Nanobody replacements against a ribosomal-protein-serine acetyltransferase

The target was a ribosomal-protein-serine acetyltransferase from Bacillota, possibly a single domain of it. Its site combined strands rich in aromatic residues with a helix and several loops. All structures and effects on binding here were a model's predictions, not measurements.

Target: MIIETKRLSLRTFQEKDFADTFAIYKDNETCRYLLHDPWTSETAEDLFNVKISNSQLKRDQMLNLAVVFQNKIIGDLYVWYTDMRETVELGYSFNRAVSGNGFATEALQKLIHVLFEELDIHRIQVNIDSRNQASKKLCERLGMRIEGNFIEDYWNKGEWTMCKVYVGSRKI

Starting nanobody: QVQLVESGGGLVQAGGSLRLSCAASGFISAMAKIYWYRQAPGKEREWVAAIITGFGYIEYADSVKGRFTISRDNAKNTVYLQMNSLKPEDTAVYYCYVRSSGHYWGQGTQVTVSA

Structure prediction before any mutation:
């Protein structure tokens, strides 16, 4: 699967993408709100190989799409099914060095369009930590509505956390 | 709703191996954290291993690192715990657990390691 935008190519991960991907996930701030710790030299190769294997949107696995700008991987988009028909969750991680250029909005707008129009998805959910202001603003720019605000509903990395659920639906 | 069923427990000599299975019925998200826990007689339940398959994230308790391996067969909706170099201290009831839309525990499978 390859998806093109004005500046970006969205494609499955390849072995050559390792160094750029490690640069994204070794960063503490990038992983702050994720369910895992930053990658280390000891863990990175195994974790990266999982992203390569996540090459199709299936009920039993995640899809990972590399965000390619000028032959560099600047982001990772991830999509997976929920237990409801035609409903997926969406996540993303971007290299913080490229922030402020509209890349996240550009990539996600196109991916959301493809999910609704080409893959017959009805509903897209984004679950974010309530403290994650960058993701909140991004979901708002994408035109998503808030449907949930969960107070101290999840224990993550030694603390109770709060979740907001942003939703987009296919318009017929 | 998720139901979890463990199997593969039994009696084994020290130094031996067992593979535990946790078969899930119902949907488990690629982002759910799936655990193995164990409880020895007279002790509190302790975690052993965890996996988030969508990220490939795996953790082990220090007491089992290098001896136990957690994995998932996505096609069978089954999580495994391969236990090698077993010790008498590994004797316990082993449970799988997932937190998703609720808390789901299996009924447990007994592992007994004789000297």
């Amino acid at each position: 699967m390859i998806i093109e935008t004005k500046r970006l190519s969205l494609r499955t991960f390849q072995e050559k993408d390792f160094a750029d991907t490690f640069a994204i996930y070794k960063d503490n701030e990038t992983c702050r709100y994720l369910l895992h710790d930053p990658w280390t030299s000891e863990t990175a190769e195994d974790l990266f190989n999982v992203k390569i294997s996540n090459s199709q949107l299936k009920r039993d696995q995640m899809l990972n799409l590399a965000v390619v700008f000028q032959n560099k991987i600047i982001g990772d988009l991830y999509v997976w099914y929920t237990d409801m028909r035609e409903t997926v969750e969406l996540g993303y991680s971007f290299n913080r060095a490229v922030s402020g250029n509209g890349f996240a909005t550009e990539a996600l707008q196109k991916l959301i369009h493809v999910l609704f129009e080409e893959l017959d998805i009805h509903r897209i959910q984004v679950n974010i930590d309530s403290r994650n202001q960058a993701s909140k603003k991004l979901c708002e720019r994408l035109g998503m509505r808030i449907e949930g605000n969960f107070i101290e509903d999840y224990w993550n990395k030694g603390e109770w956390t709060m979740c907001k659920v942003y939703v987009g639906s296919r318009k017929i | 709703q998720v139901q979890l069923v463990e199997s593969g427990g039994g009696l084994v000599q020290a130094g031996g191996s067992l593979r535990l299975s946790c078969a899930a019925s119902g949907f488990i998200s690629a982002m759910a954290k799936i655990y193995w826990y164990r409880q020895a007689p007279g002790k509190e339940r302790e975690w052993v291993a965890a996996i988030i398959t969508g990220f490939g994230y795996i953790e082990y308790a220090d007491s089992v690192k290098g001896r136990f391996t957690i994995s998932r067969d996505n096609a069978k909706n089954t999580v495994y715990l391969q236990m090698n170099s077993l010790k008498p201290e590994d004797t316990a009831v082993y449970y799988c657990y997932v937190r998703s839309s609720g808390h789901y525990w299996g009924q447990g499978t007994q592992v007994t390691v004789s000297a």

Numbering ran sequentially along each chain, without an antibody scheme. Every replacement was in the nanobody, and each step was made from, and compared with, the best design so far.

Step 1 changed M to L at position 31 in CDR1 and I to L at 52 in CDR2. M31 had packed on target M62 and W80, and I52 on target L35. The variant was predicted to bind more weakly. L52 kept its contact, but L31 held only W80, perhaps because branched leucine lacked methionine's reach.

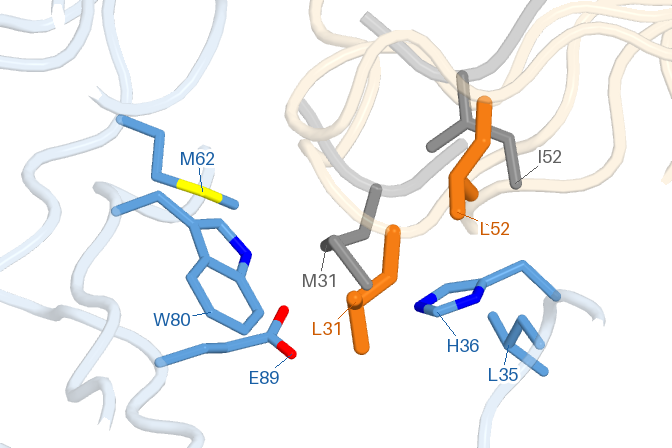
M to L at 31 and I to L at 52 near target L35, M62 and W80, with old side chains gray, new ones orange and target residues blue. Here and below, any dashes link polar atoms that lie close in one sampled model; the text follows the consensus of the predictions, so the two can differ.

Step 2 tried S to I at position 29, G to L at 54, G to P at 56 and R to K at 99 in CDR3. S29 had hydrogen-bonded to target W80, G54's backbone to target N54, and R99 to the target's D153 backbone; G56 had grazed target L47 and V50. Predicted binding was much weaker, with no reliable pose. Losing both glycines may have strained CDR2.

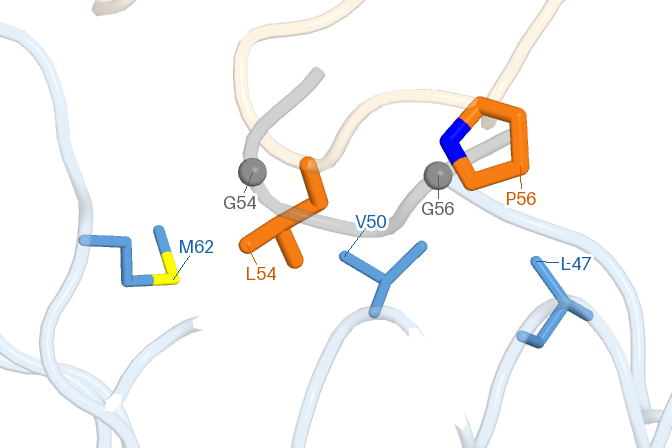
G to L at 54 and G to P at 56 beside target L47, V50 and M62.

Step 3 combined A to G at position 30, K to Y at 33, Y to V at 57 and G to D at 102. A30 had brushed target M62 and W80, Y57 had packed on target H36, and the others had no steady partner. Weaker binding was predicted, and the pose was uncertain. Valine may have been too short to cover H36.

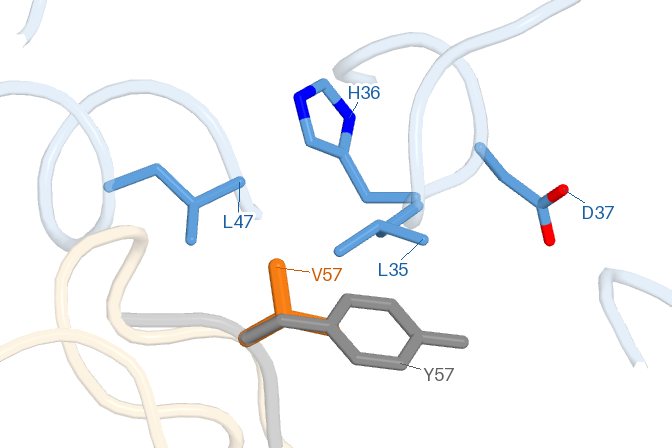
Y to V at 57 with target L35, H36, D37 and L47.

Step 4 replaced F with L at position 27, A with T at 30, G with E at 54 and R with M at 99. F27 had lain against target R59, Y81, T82 and D83, while A30 brushed the target and G54 and R99 supplied hydrogen bonds. This design was predicted to bind far more weakly and could not be placed confidently. The lost ring was one of several possible causes.

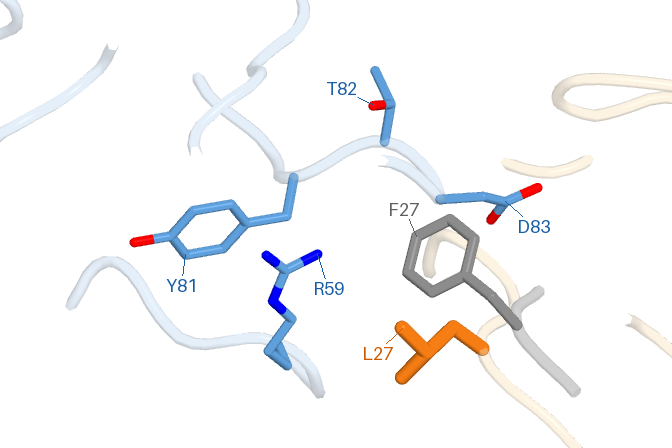
F to L at 27 with target R59, Y81, T82 and D83.

In step 5, F to L at position 27 came with I to L at 52, G to R at 54 and Y to V at 57. The old residues had met the target's R59 patch, L35, N54 and H36, respectively. Predicted binding fell sharply, with no dependable pose. Every replacement of G54 had accompanied a large loss, suggesting a need for glycine, though none was tested alone.

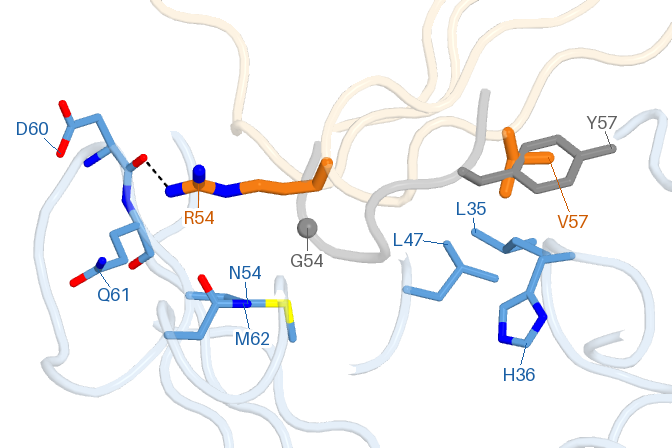
G to R at 54 and Y to V at 57 near target H36, N54 and M62.

Step 6 made F to Y at position 27, I to W at 52, T to I at 53 and F to L at 55. F27 and I52 had their original contacts, T53 had skimmed target V50, and F55 had packed on target H36 and Y78. Predicted binding stayed about the same, so the starting design was retained. Y27 kept the patch and hydrogen-bonded to the target's Y81 backbone, W52 still met target L35, I53 had no steady partner, and L55 packed on target M62 and Y78. These shapes seemed tolerated, although gains and losses could have cancelled.

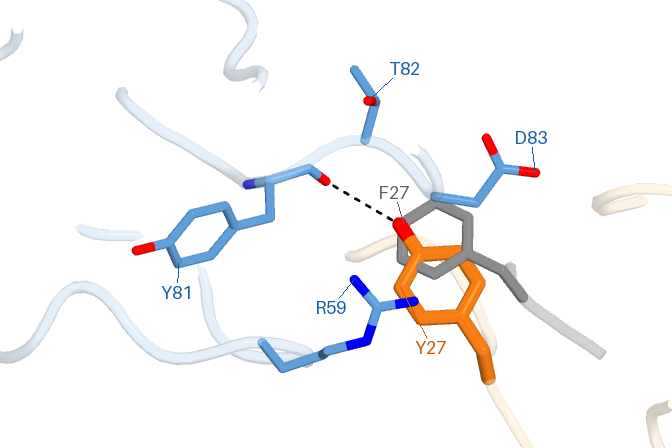
F to Y at 27 against target R59, Y81, T82 and D83.

Step 7 introduced K to Y at position 33, F to M at 55, Y to D at 57 and H to G at 103. Only F55 and Y57 had made steady contacts, both with target H36 and F55 also with Y78. The model predicted much weaker binding and settled on no pose. Aspartate at 57 removed a ring and may have been repelled by target D37.

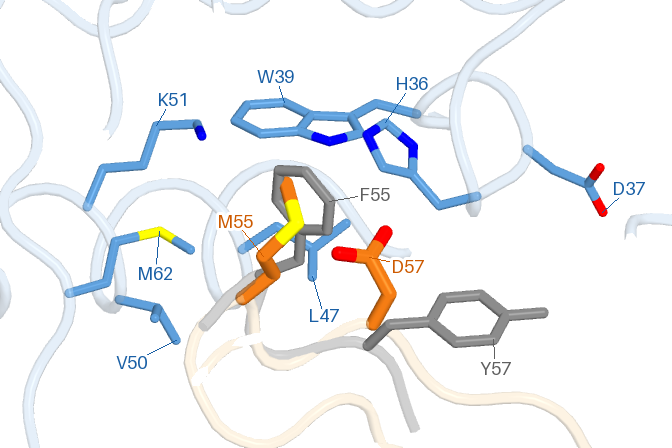
F to M at 55 and Y to D at 57 near target H36, D37 and M62.

Step 8 changed M to G at position 31, K to Y at 33, F to L at 55 and S to N at 101. M31 had rested on target M62 and W80, and F55 on target H36 and Y78; K33 and S101 had lacked steady contacts. The result was predicted to bind more weakly. L55 packed on target M62 and Y78, while G31 only grazed M62 and W80, Y33 target L35 and Y154, and N101 target D83. Such light contacts may not have repaid what was removed.

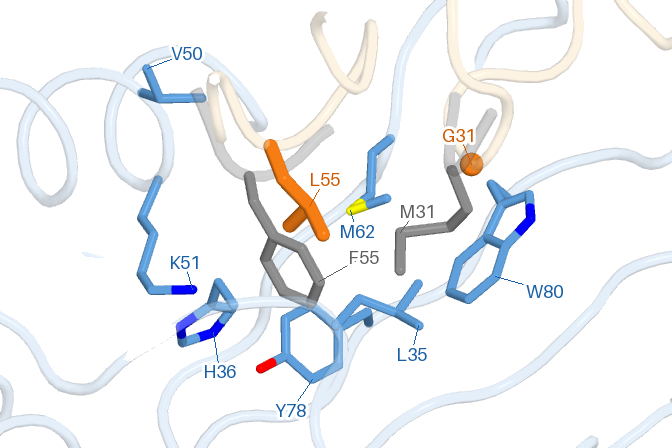
F to L at 55 and M to G at 31 among target H36, M62, Y78 and W80.

Step 9 tried A to G at position 30, S to T at 100, G to D at 102 and H to K at 103. Apart from A30's light touch on target M62 and W80, none had steadily met the target. Binding was predicted to be far weaker, without a trustworthy pose. The contacts did not explain this; altered loop shape might have.

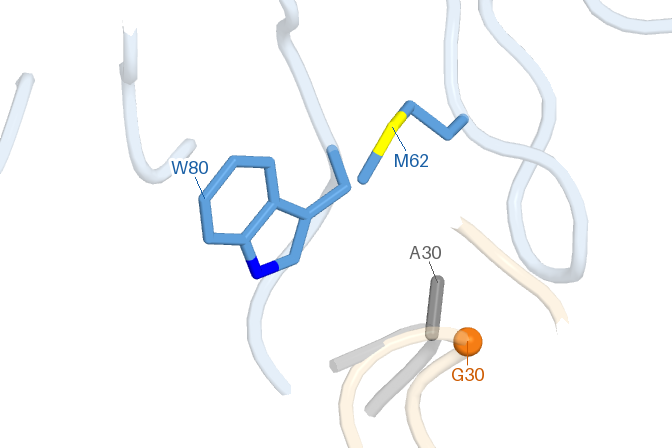
A to G at 30 beside target M62 and W80.

Step 10 brought M to P at position 31, A to R at 32, S to G at 101 and G to S at 102. Only M31, on target M62 and W80, had made steady contact. A large drop in binding was predicted, and no clear pose emerged. Proline next to a bulky arginine may have distorted CDR1.

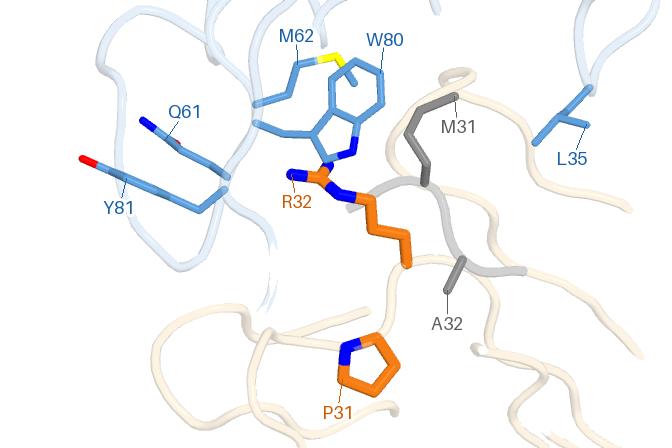
A to R at 32 and M to P at 31, laid onto the earlier pose near target M62 and W80.

Step 11 made F to D at position 27, A to M at 30, I to L at 52 and G to P at 56. F27 had covered the target's R59 patch and I52 its L35, while A30 and G56 made glancing contacts. The variant was predicted to bind much more weakly, and its placement was unreliable. Trading a ring for a negative charge near target D83 was a plausible contributor.

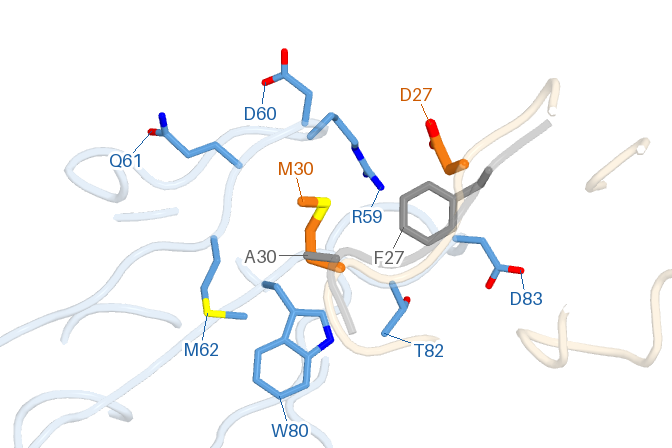
F to D at 27 and A to M at 30 near target R59, M62, W80 and D83.

Step 12 changed S to L at position 29 and M to L at 31, both of which had contacted target W80, the serine through a hydrogen bond. Predicted binding was far weaker, with no confident placement. Since L31 had accompanied a milder loss in step 1, crowding by L29 seemed likely.

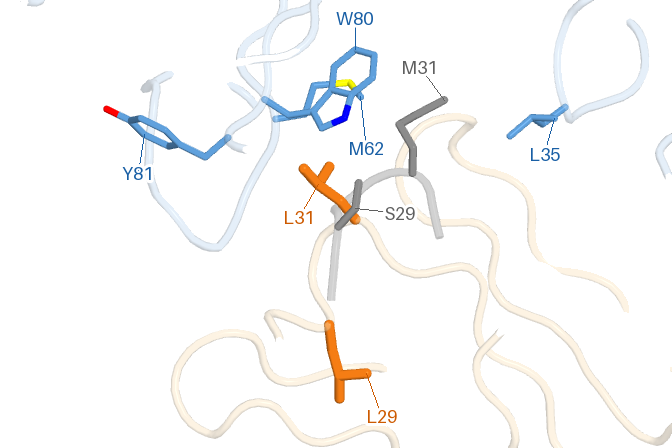
M to L at 31 and S to L at 29, laid onto the earlier pose near target W80 and Y81.

Step 13 paired F to W at position 27 with M to K at 31, altering the residues on the target's R59 patch and on its M62 and W80. The pair was predicted to bind more weakly. W27 added a hydrogen bond to the target's R59 backbone, and K31 formed a salt bridge with target E89 but left M62. Meanwhile I52 lost target L35 and F55 lost H36, suggesting that a shifted fit offset the gains.

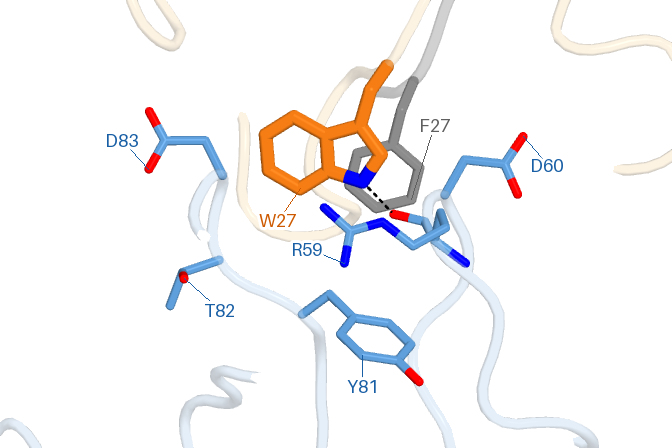
F to W at 27 with target R59, Y81, T82 and D83, the old binder laid onto the new pose.

Step 14 took M to G at position 31, removing the side chain on target M62 and W80, and F to L at 55, removing the ring on target H36 and Y78. This design was predicted to bind more tightly and became the best design so far. L55 packed on target M62 and Y78, while G31 barely met the target. A30 reached target Q61, and K33 hydrogen-bonded to target N156 and the target's L35 backbone. The smaller pair may have let the nanobody settle differently. Step 8 had included both replacements, so its loss pointed to Y33, N101 or both.

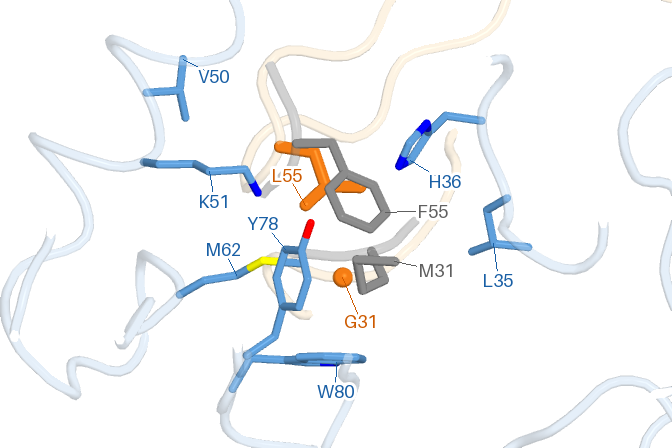
F to L at 55 and M to G at 31 among target L35, M62, Y78 and W80.

Step 15 added S to P at position 29, Y to W at 57, R to K at 99 and S to D at 100. In the best design so far, S29 had grazed target W80 and Y81, and Y57 had packed on target H36 and hydrogen-bonded to the D37 backbone. R99 had formed a salt bridge with target D153 and packed on Y154, while S100 had no steady partner. Tighter binding was predicted, and these replacements were carried forward too. W57 spread across target H36, D37 and L47, and compact P29 made only light contacts. K99 kept Y154 but lost the salt bridge, D100 sat near the like-charged target E89, and hydrogen bonds to target W155 and N156 disappeared. The broader ring may have outweighed these costs, but it was not tested alone.

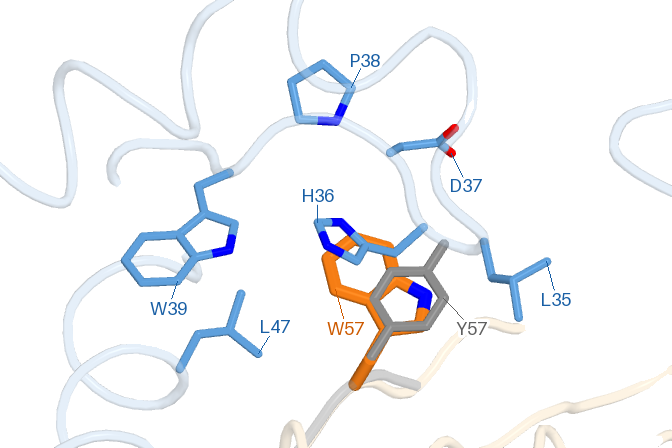
Y to W at 57 with target H36, D37 and L47.

Step 16 changed K to Q at position 33 and Y to L at 35. K33 had hydrogen-bonded to the target's L35 backbone, and the nanobody's Y35 to target Y154. Predicted binding weakened. Neither new residue held a steady contact, and although K99 now packed on target D153, this apparently did not make up for the lost bonds.

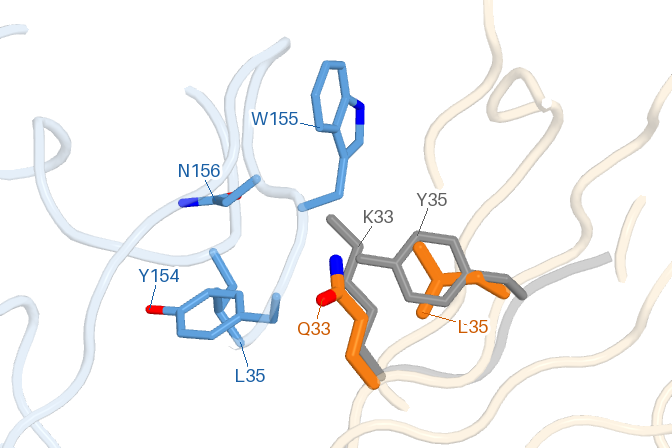
K to Q at 33 and Y to L at 35 near target L35, Y154 and N156.

The best design overall came from step 15 and carried P29, G31, L55, W57, K99 and D100. It was predicted to bind far more tightly than the start, with moderate confidence in its interface.

Final nanobody: QVQLVESGGGLVQAGGSLRLSCAASGFIPAGAKIYWYRQAPGKEREWVAAIITGLGWIEYADSVKGRFTISRDNAKNTVYLQMNSLKPEDTAVYYCYVKDSGHYWGQGTQVTVSA

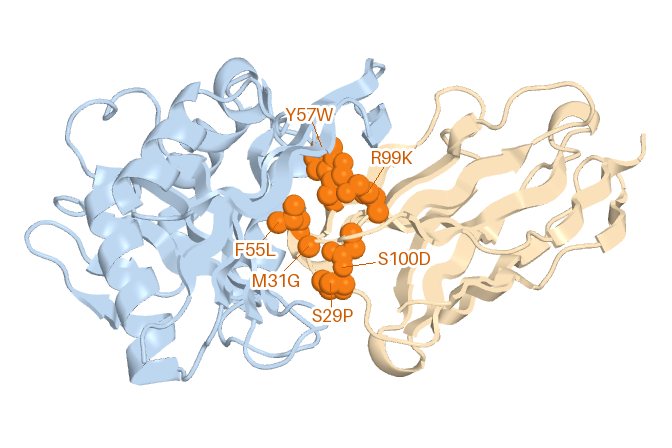
The whole final complex, with the target pale blue, the binder pale orange and side chains differing from the start as orange spheres.

The predictions favored an aromatic ring at nanobody position 27 against target R59, Y81, T82 and D83, and a broad ring at 57 over target H36, D37 and L47. They favored a hydrophobic residue at 52 on target L35, and leucine at 55 on target M62 and Y78, paired with glycine at 31. Polar contacts came from K33 to the target's L35 backbone, Y35 to target Y154, the G54 backbone to target N54, and H103 to the target's D153 backbone, while K99 packed on target Y154.

The predictions argued against leucine or isoleucine at 29, losing the rings at 27 or 57, replacing the glycines at 54, 56 or 102, and giving up K33 and Y35, though all of this rested on combined replacements. The nanobody's E59 and D100 remained near the like-charged target D37 and E89, and whether relieving those pairings would help was untested.